Client: What is the target, and where is the site?

Consultant: It is a bacterial DUF2442 domain-containing protein, possibly just one domain. The site combines short helices with neighbouring loops. All structures and binding effects here are predictions from modelled interfaces, not measurements.

Client: The target sequence is: MYPRIKNVVPTDDYKLILTFTNDEVKVFDVTPYLNKGFFKQLKDESYFKSVKAFMDSIQWKNGQDFCPDVLYLDSKNKESTTNSFG

The starting binder, a nanobody, is: QVQLVESGGGLVQAGGSLRLACIASGRTSSIGAMAWFRQAPGKEREFVAAISRSGRATYYGESVKGRFTISRDNAKNTVYLQMNRLKPEDTAVYFCAAQRPSGIDEEDPRDYGFWGQGTQVTVSS

The predicted pose of the binder on its target:
Amino acid sequence: MYPRIKNVVPTDDYKLILTFTNDEVKVFDVTPYLNKGFFKQLKDESYFKSVKAFMDSIQWKNGQDFCPDVLYLDSKNKESTTNSFG
Amino acid sequence: QVQLVESGGGLVQAGGSLRLACIASGRTSSIGAMAWFRQAPGKEREFVAAISRSGRATYYGESVKGRFTISRDNAKNTVYLQMNRLKPEDTAVYFCAAQRPSGIDEEDPRDYGFWGQGTQVTVSS
């Protein structure tokens, strides 16, 4: 029911800029995951940047992924789309 | 709502093998990572293995690494645990678990919102 991911752009500070199917752009923070299980590999910046949109969500080269609902609900609206008034 | 049902437990001699299965039903499209935990009498629940939503990323507890293999068939909504070279210390009730959407730590049972009833594995010497 929630919008799905159609594009992802990784940042240099372990965030993901996500574009959703309803054209919302949100920022997801991966930092809380970096010391946990199979997400530990994401600490390697080159590896972190291997993320791609995949099957309505995202996936890294070795298969780490997230539930698309988590990506939508826990992301924050990107400031550049909502902060246009001084 | 997700229901998890384990099968495949039983009695096996040391050095032997068993294969556990966990079948998920209900709202399975929202299931993320899944894991196996185990609990021996009088002990705390111990992390065994976790597998990502896609089935491609895995993580193992140190005591089982190299002997156990977790795998996932998303077409059947089933997660498997292949247990080889079983030892008496592997004796426990094995639980399948599915991570809640906000879960972060694959090893922390508090990050799992859905649990099976458990299946007994007994390894005789």

Consultant: Numbering runs sequentially along each chain, not by an antibody scheme. This nanobody, our initial baseline, engages mainly through CDR2 and CDR3.

Client: The first candidate changes CDR2 with S52D, S54Y and T58F. Binder Ser52 rests on target Phe38, Ser54 hydrogen-bonds to target Gln59, Gly63 and Asp65, and Thr58 grazes Phe38. Would predicted binding rise or fall?

Consultant: Fall, most likely. No reliable complex emerges. Added charge and bulk may disrupt a close-fitting loop, but no single change can be blamed.

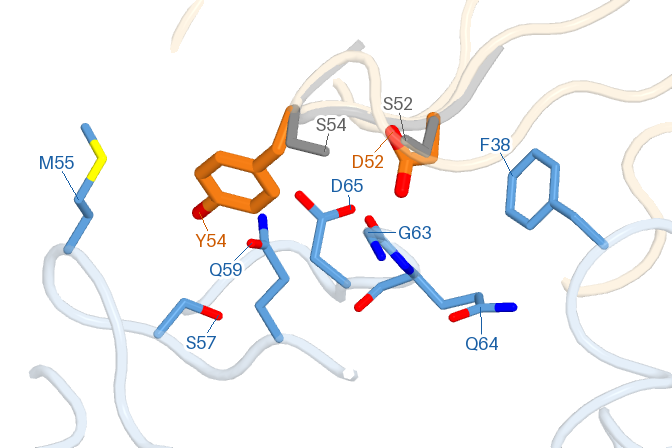
S54Y and S52D overlaid on the baseline pose near target Phe38, Gln59 and Asp65, with old side chains gray, new ones orange and target residues blue. These views use one predicted model apiece and draw its polar contacts as dashes; the text goes by what most predictions agree on, which may be fewer bonds.

Client: Are S52T and D105N likely to be harmful? Binder Ser52 also hydrogen-bonds to target Gly63's backbone, and Asp105 in CDR3 forms a salt bridge with target Lys36.

Consultant: Yes, likely harmful, and the docking becomes uncertain. Asparagine lacks the bridge's charge and threonine adds a branch; either could matter.

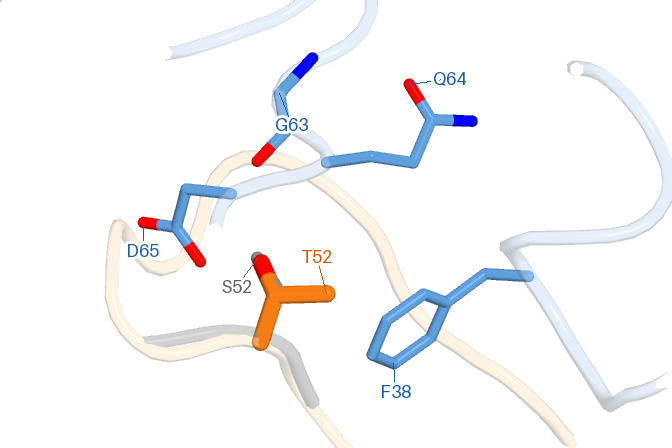
S52T overlaid on the baseline pose beside target Phe38 and Gly63.

Client: Are R53W and E106D harmful or helpful? Binder Arg53 lies against target Asp65, while Glu106 bonds to target Gly37's backbone and touches Phe38 and Phe39.

Consultant: Neither, the predictions suggest, so the baseline stays. Tryptophan keeps the backbone bond to Asp65 and spreads over target Ser57 and Phe66 through Pro68. Aspartate keeps the Gly37 bond but loses the aromatic contacts. Gains and losses may cancel.

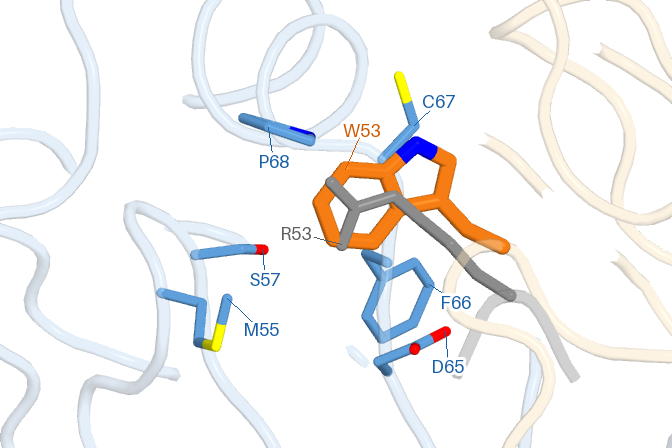
R53W beside target Ser57, Asp65, Phe66, Cys67 and Pro68.

Client: Should A57V with I104V count as gaining binding? Binder Ala57 sits against target Phe38 and Gln64, and Ile104 against target Tyr33 and Lys36.

Consultant: No, predicted binding drops, with no dependable pose. Valine might crowd the first position or underfill the second.

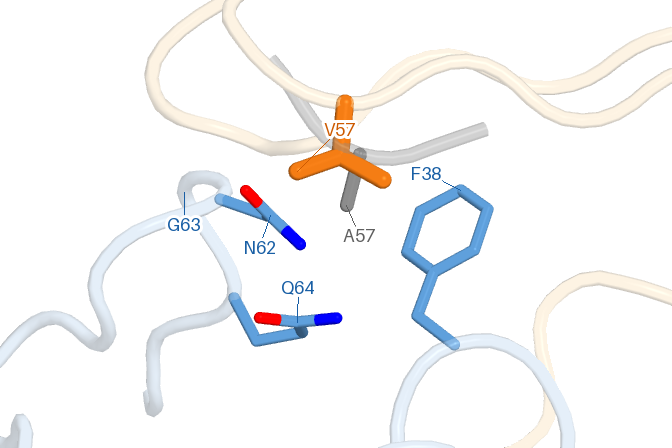
A57V near target Phe38, Gly63 and Gln64.

Client: Would A57N and I104D, at those same packing positions, be expected to raise or lower binding?

Consultant: Lower it, most likely. The model cannot place this binder convincingly. Polar groups may be poor substitutes for those hydrocarbon contacts.

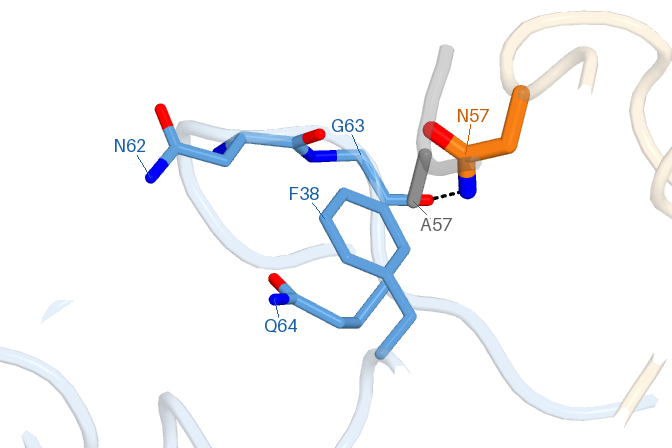
A57N near target Phe38, Gly63 and Gln64.

Client: Are I51E, R53L and A57R likely to hurt? Binder Ile51 only brushes target Phe38, Arg53 meets target Asp65, and Ala57 nestles against Phe38.

Consultant: Yes, predicted binding weakens and the pose is unresolved. Every larger replacement for Ala57 has fared worse, hinting at limited room, though always alongside other changes.

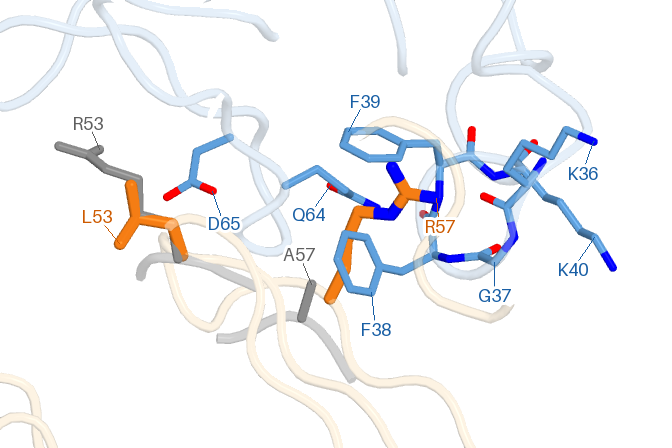
R53L and A57R overlaid on the baseline pose near target Phe38, Gln64 and Asp65.

Client: Is S52T alone harmful or helpful, given the serine's contacts with target Phe38 and Gly63?

Consultant: Harmful, by prediction, and no trustworthy complex forms. Threonine retains a hydroxyl, so its extra methyl probably fits poorly. This could explain the earlier S52T and D105N result without implicating D105N.

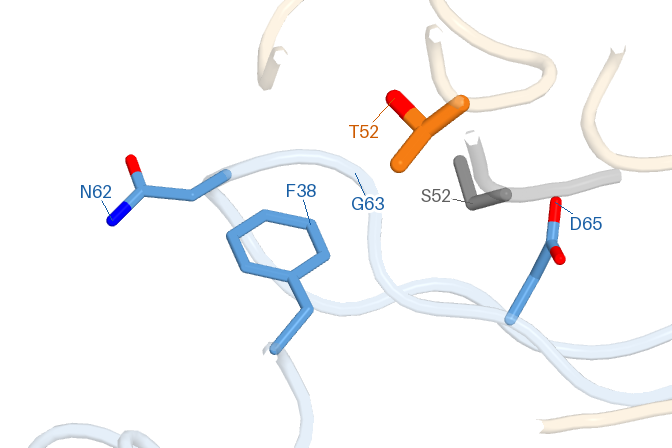
S52T beside target Phe38 and Gly63.

Client: Is S54G with E106D and R110K a gain-of-binding candidate? Binder Ser54 bonds to target Gln59, Gly63 and Asp65, Glu106 meets target Gly37 through Phe39, and Arg110 has no consistent target contact.

Consultant: Yes, it gains predicted binding and becomes the baseline. Gly54 keeps only the backbone bond to Asp65, Asp106 only the Gly37 bond, and Lys110 still makes no lasting contact. Binder Ala57 now touches Gly63, so glycine may let CDR2 settle closer, though its contribution isn't isolated.

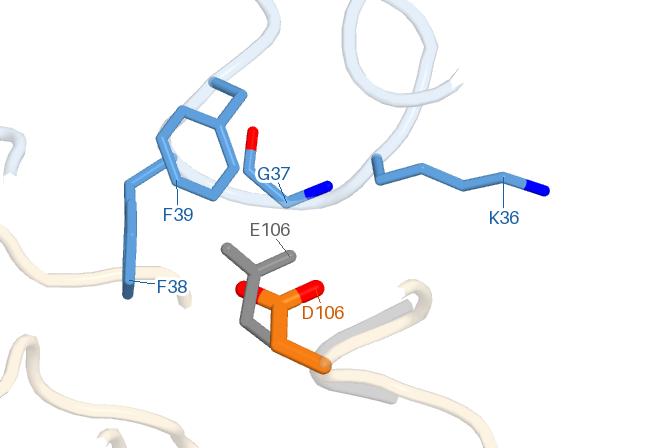
E106D beside target Gly37, Phe38 and Phe39.

Client: Binder Asp106 now just bonds to target Gly37. Would reverting it with D106E raise or lower expected binding?

Consultant: Raise it, most likely, making this the baseline. Glutamate keeps the bond and also lies against target Gly37, Phe38 and Phe39, probably thanks to its extra methylene. The preceding gain therefore seems to come from S54G, R110K or both.

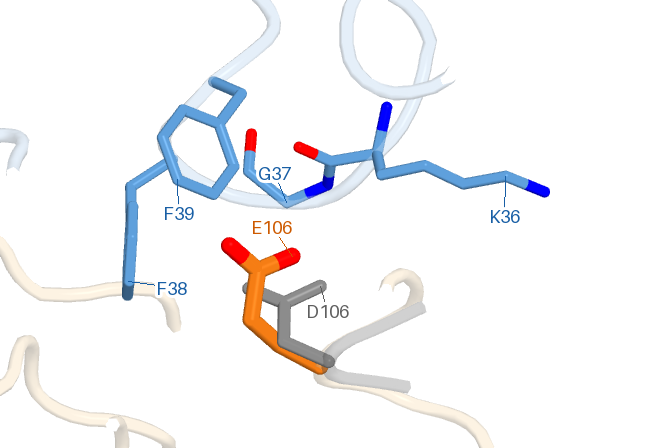
D106E beside target Gly37, Phe38 and Phe39.

Client: Is Y59K likely to be harmful? Binder Tyr59 in CDR2 covers target Gly37 and Phe38 and hydrogen-bonds to Lys40.

Consultant: Yes, predicted binding falls sharply, leaving no credible pose. Lysine gives up the flat ring and may repel target Lys40.

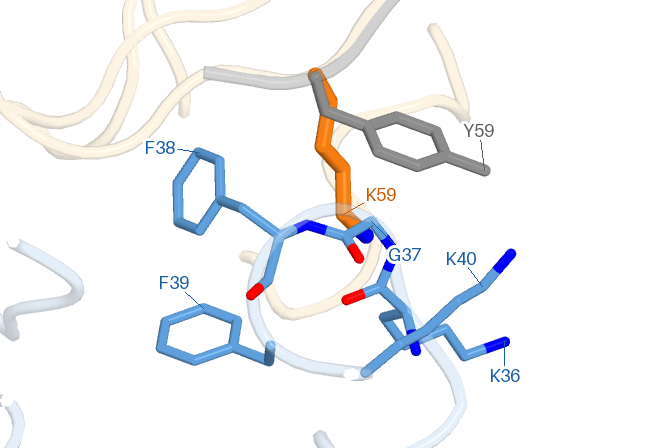
Y59K overlaid on the baseline pose near target Gly37, Phe38 and Lys40.

Client: Are G103L and E106I harmful or helpful? Binder Gly103 skims target Tyr33, and Glu106 has its Gly37 bond and aromatic contacts.

Consultant: Harmful, according to the model. Leu103 still only skims Tyr33. Ile106 touches Gly37 and Phe38 but loses the bond and Phe39, while binder Ser102 gains a bond to target Asp74. Isoleucine's shape or glycine's lost flexibility could be responsible.

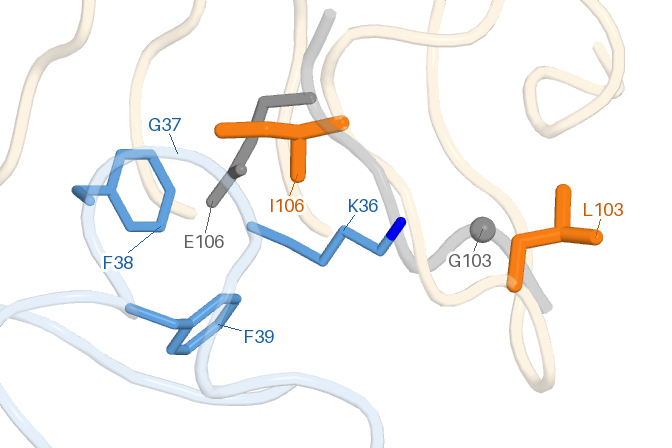
E106I and G103L, with target Lys36, Gly37, Phe38 and Phe39.

Client: Should S30K with R53E be considered a gain? Binder Ser30 in CDR1 grazes target Cys67. Arg53 bonds through its backbone to target Asp65 and now leans on Cys67 and Pro68.

Consultant: No, the predicted loss is large, and no clear binding mode remains. Glutamate near Asp65 may be repelled, though Lys30 could contribute.

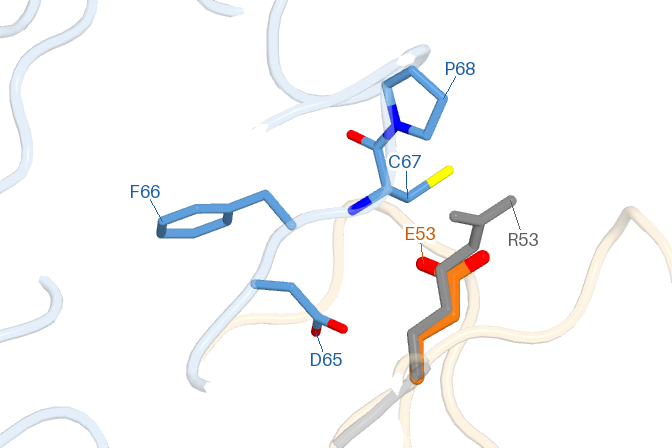
R53E overlaid on the baseline pose near target Asp65, Cys67 and Pro68.

Client: Binder Gly54 offers only a backbone bond to target Asp65. Would G54L be expected to raise or lower binding?

Consultant: Lower it, and greatly. Leucine keeps that bond and reaches target Phe54, and binder Arg53 gains a bond to target Phe66. But binder Ser52 and Glu106 lose their bonds to target Gly63 and Gly37. Bulk here probably shifts the binder off its other anchors.

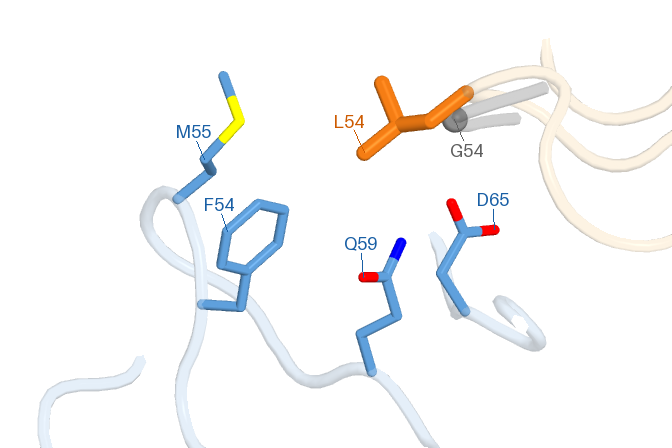
G54L near target Phe54, Met55, Gln59 and Asp65.

Client: Is S30V likely to be harmful, when that serine hardly reaches target Cys67?

Consultant: Yes, likely harmful. Valine only brushes Cys67 and target Asp69. The contacts explain little, though a hydroxyl may suit that acidic neighbour better.

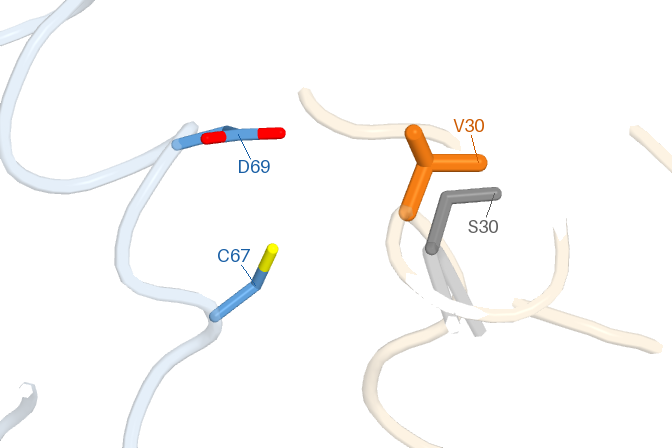
S30V near target Cys67 and Asp69.

Client: Are I104D and E106D harmful or helpful? Binder Ile104 now rests on target Pro32 and Tyr33, and Glu106 on target Gly37 through Phe39.

Consultant: Very harmful, in the predictions. Both aspartates make only glancing contact, the Gly37 bond disappears, and binder Tyr59 loses target Phe38. Aspartate already trailed glutamate at 106, and charge at 104 probably adds to the damage against those rings.

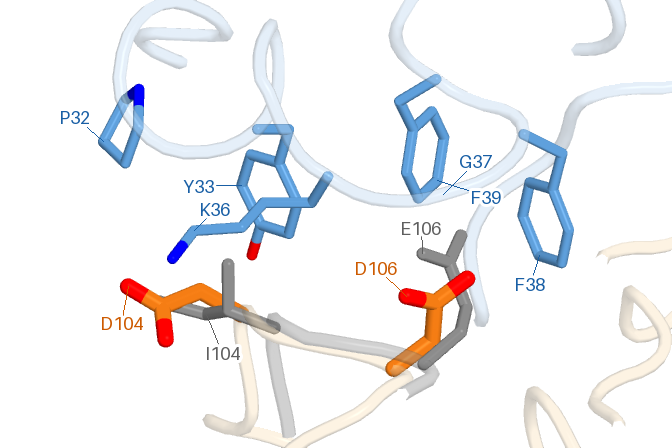
E106D and I104D near target Pro32, Tyr33, Gly37 and Phe38.

Client: Is I51V with E106L a gain-of-binding candidate? Binder Ile51 lightly touches target Phe38, while Glu106 bonds to target Gly37 and lies along Phe38 and Phe39.

Consultant: Yes, predicted binding improves, and both changes are kept. Val51 remains marginal to the interface. Leu106 rests on Phe38 alone, so the Gly37 bond appears dispensable. Leucine may suit the ring better, but I51V could share the credit.

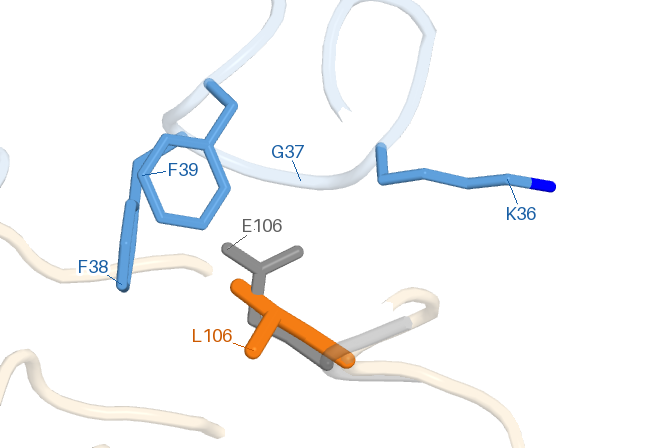
E106L beside target Gly37, Phe38 and Phe39.

Client: Which design is best overall?

Consultant: That last one, carrying I51V, S54G, E106L and R110K. Its interface is modelled with confidence, and its predicted binding is far better than the start's.

Its sequence is: QVQLVESGGGLVQAGGSLRLACIASGRTSSIGAMAWFRQAPGKEREFVAAVSRGGRATYYGESVKGRFTISRDNAKNTVYLQMNRLKPEDTAVYFCAAQRPSGIDLEDPKDYGFWGQGTQVTVSS

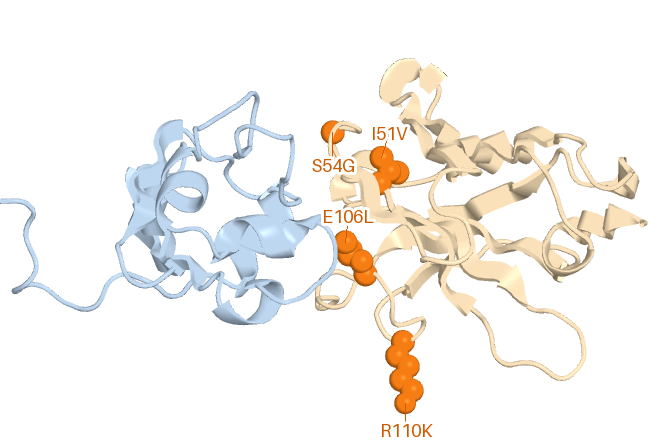
The final complex, with the target pale blue, the binder pale orange and side chains differing from the start as orange spheres.

Client: So what does this target want from a binder?

Consultant: The predictions favor surrounding target Phe38 with binder Ser52, a small Ala57, an aromatic Tyr59 and a side chain with reach at 106. Leucine serves there in the best design, and glutamate beats aspartate.

Along target Gln59 through Asp65, they favor a compact CDR2, with Gly54 and Arg53 making backbone bonds to Asp65, and Arg56 bonding to target Gln59 and Lys61. Around the edges, hydrophobic Ile104 covers target Pro32 and Tyr33, acidic Asp105 pairs with target Lys36, and Ser30 hydrogen-bonds to target Asp69 in the final model.

Single changes argue against binder threonine at 52, leucine at 54, lysine at 59 and valine at 30. Less certainly, because the changes came in groups, the predictions disfavor enlarging Ala57 or putting acids at 53 or 104.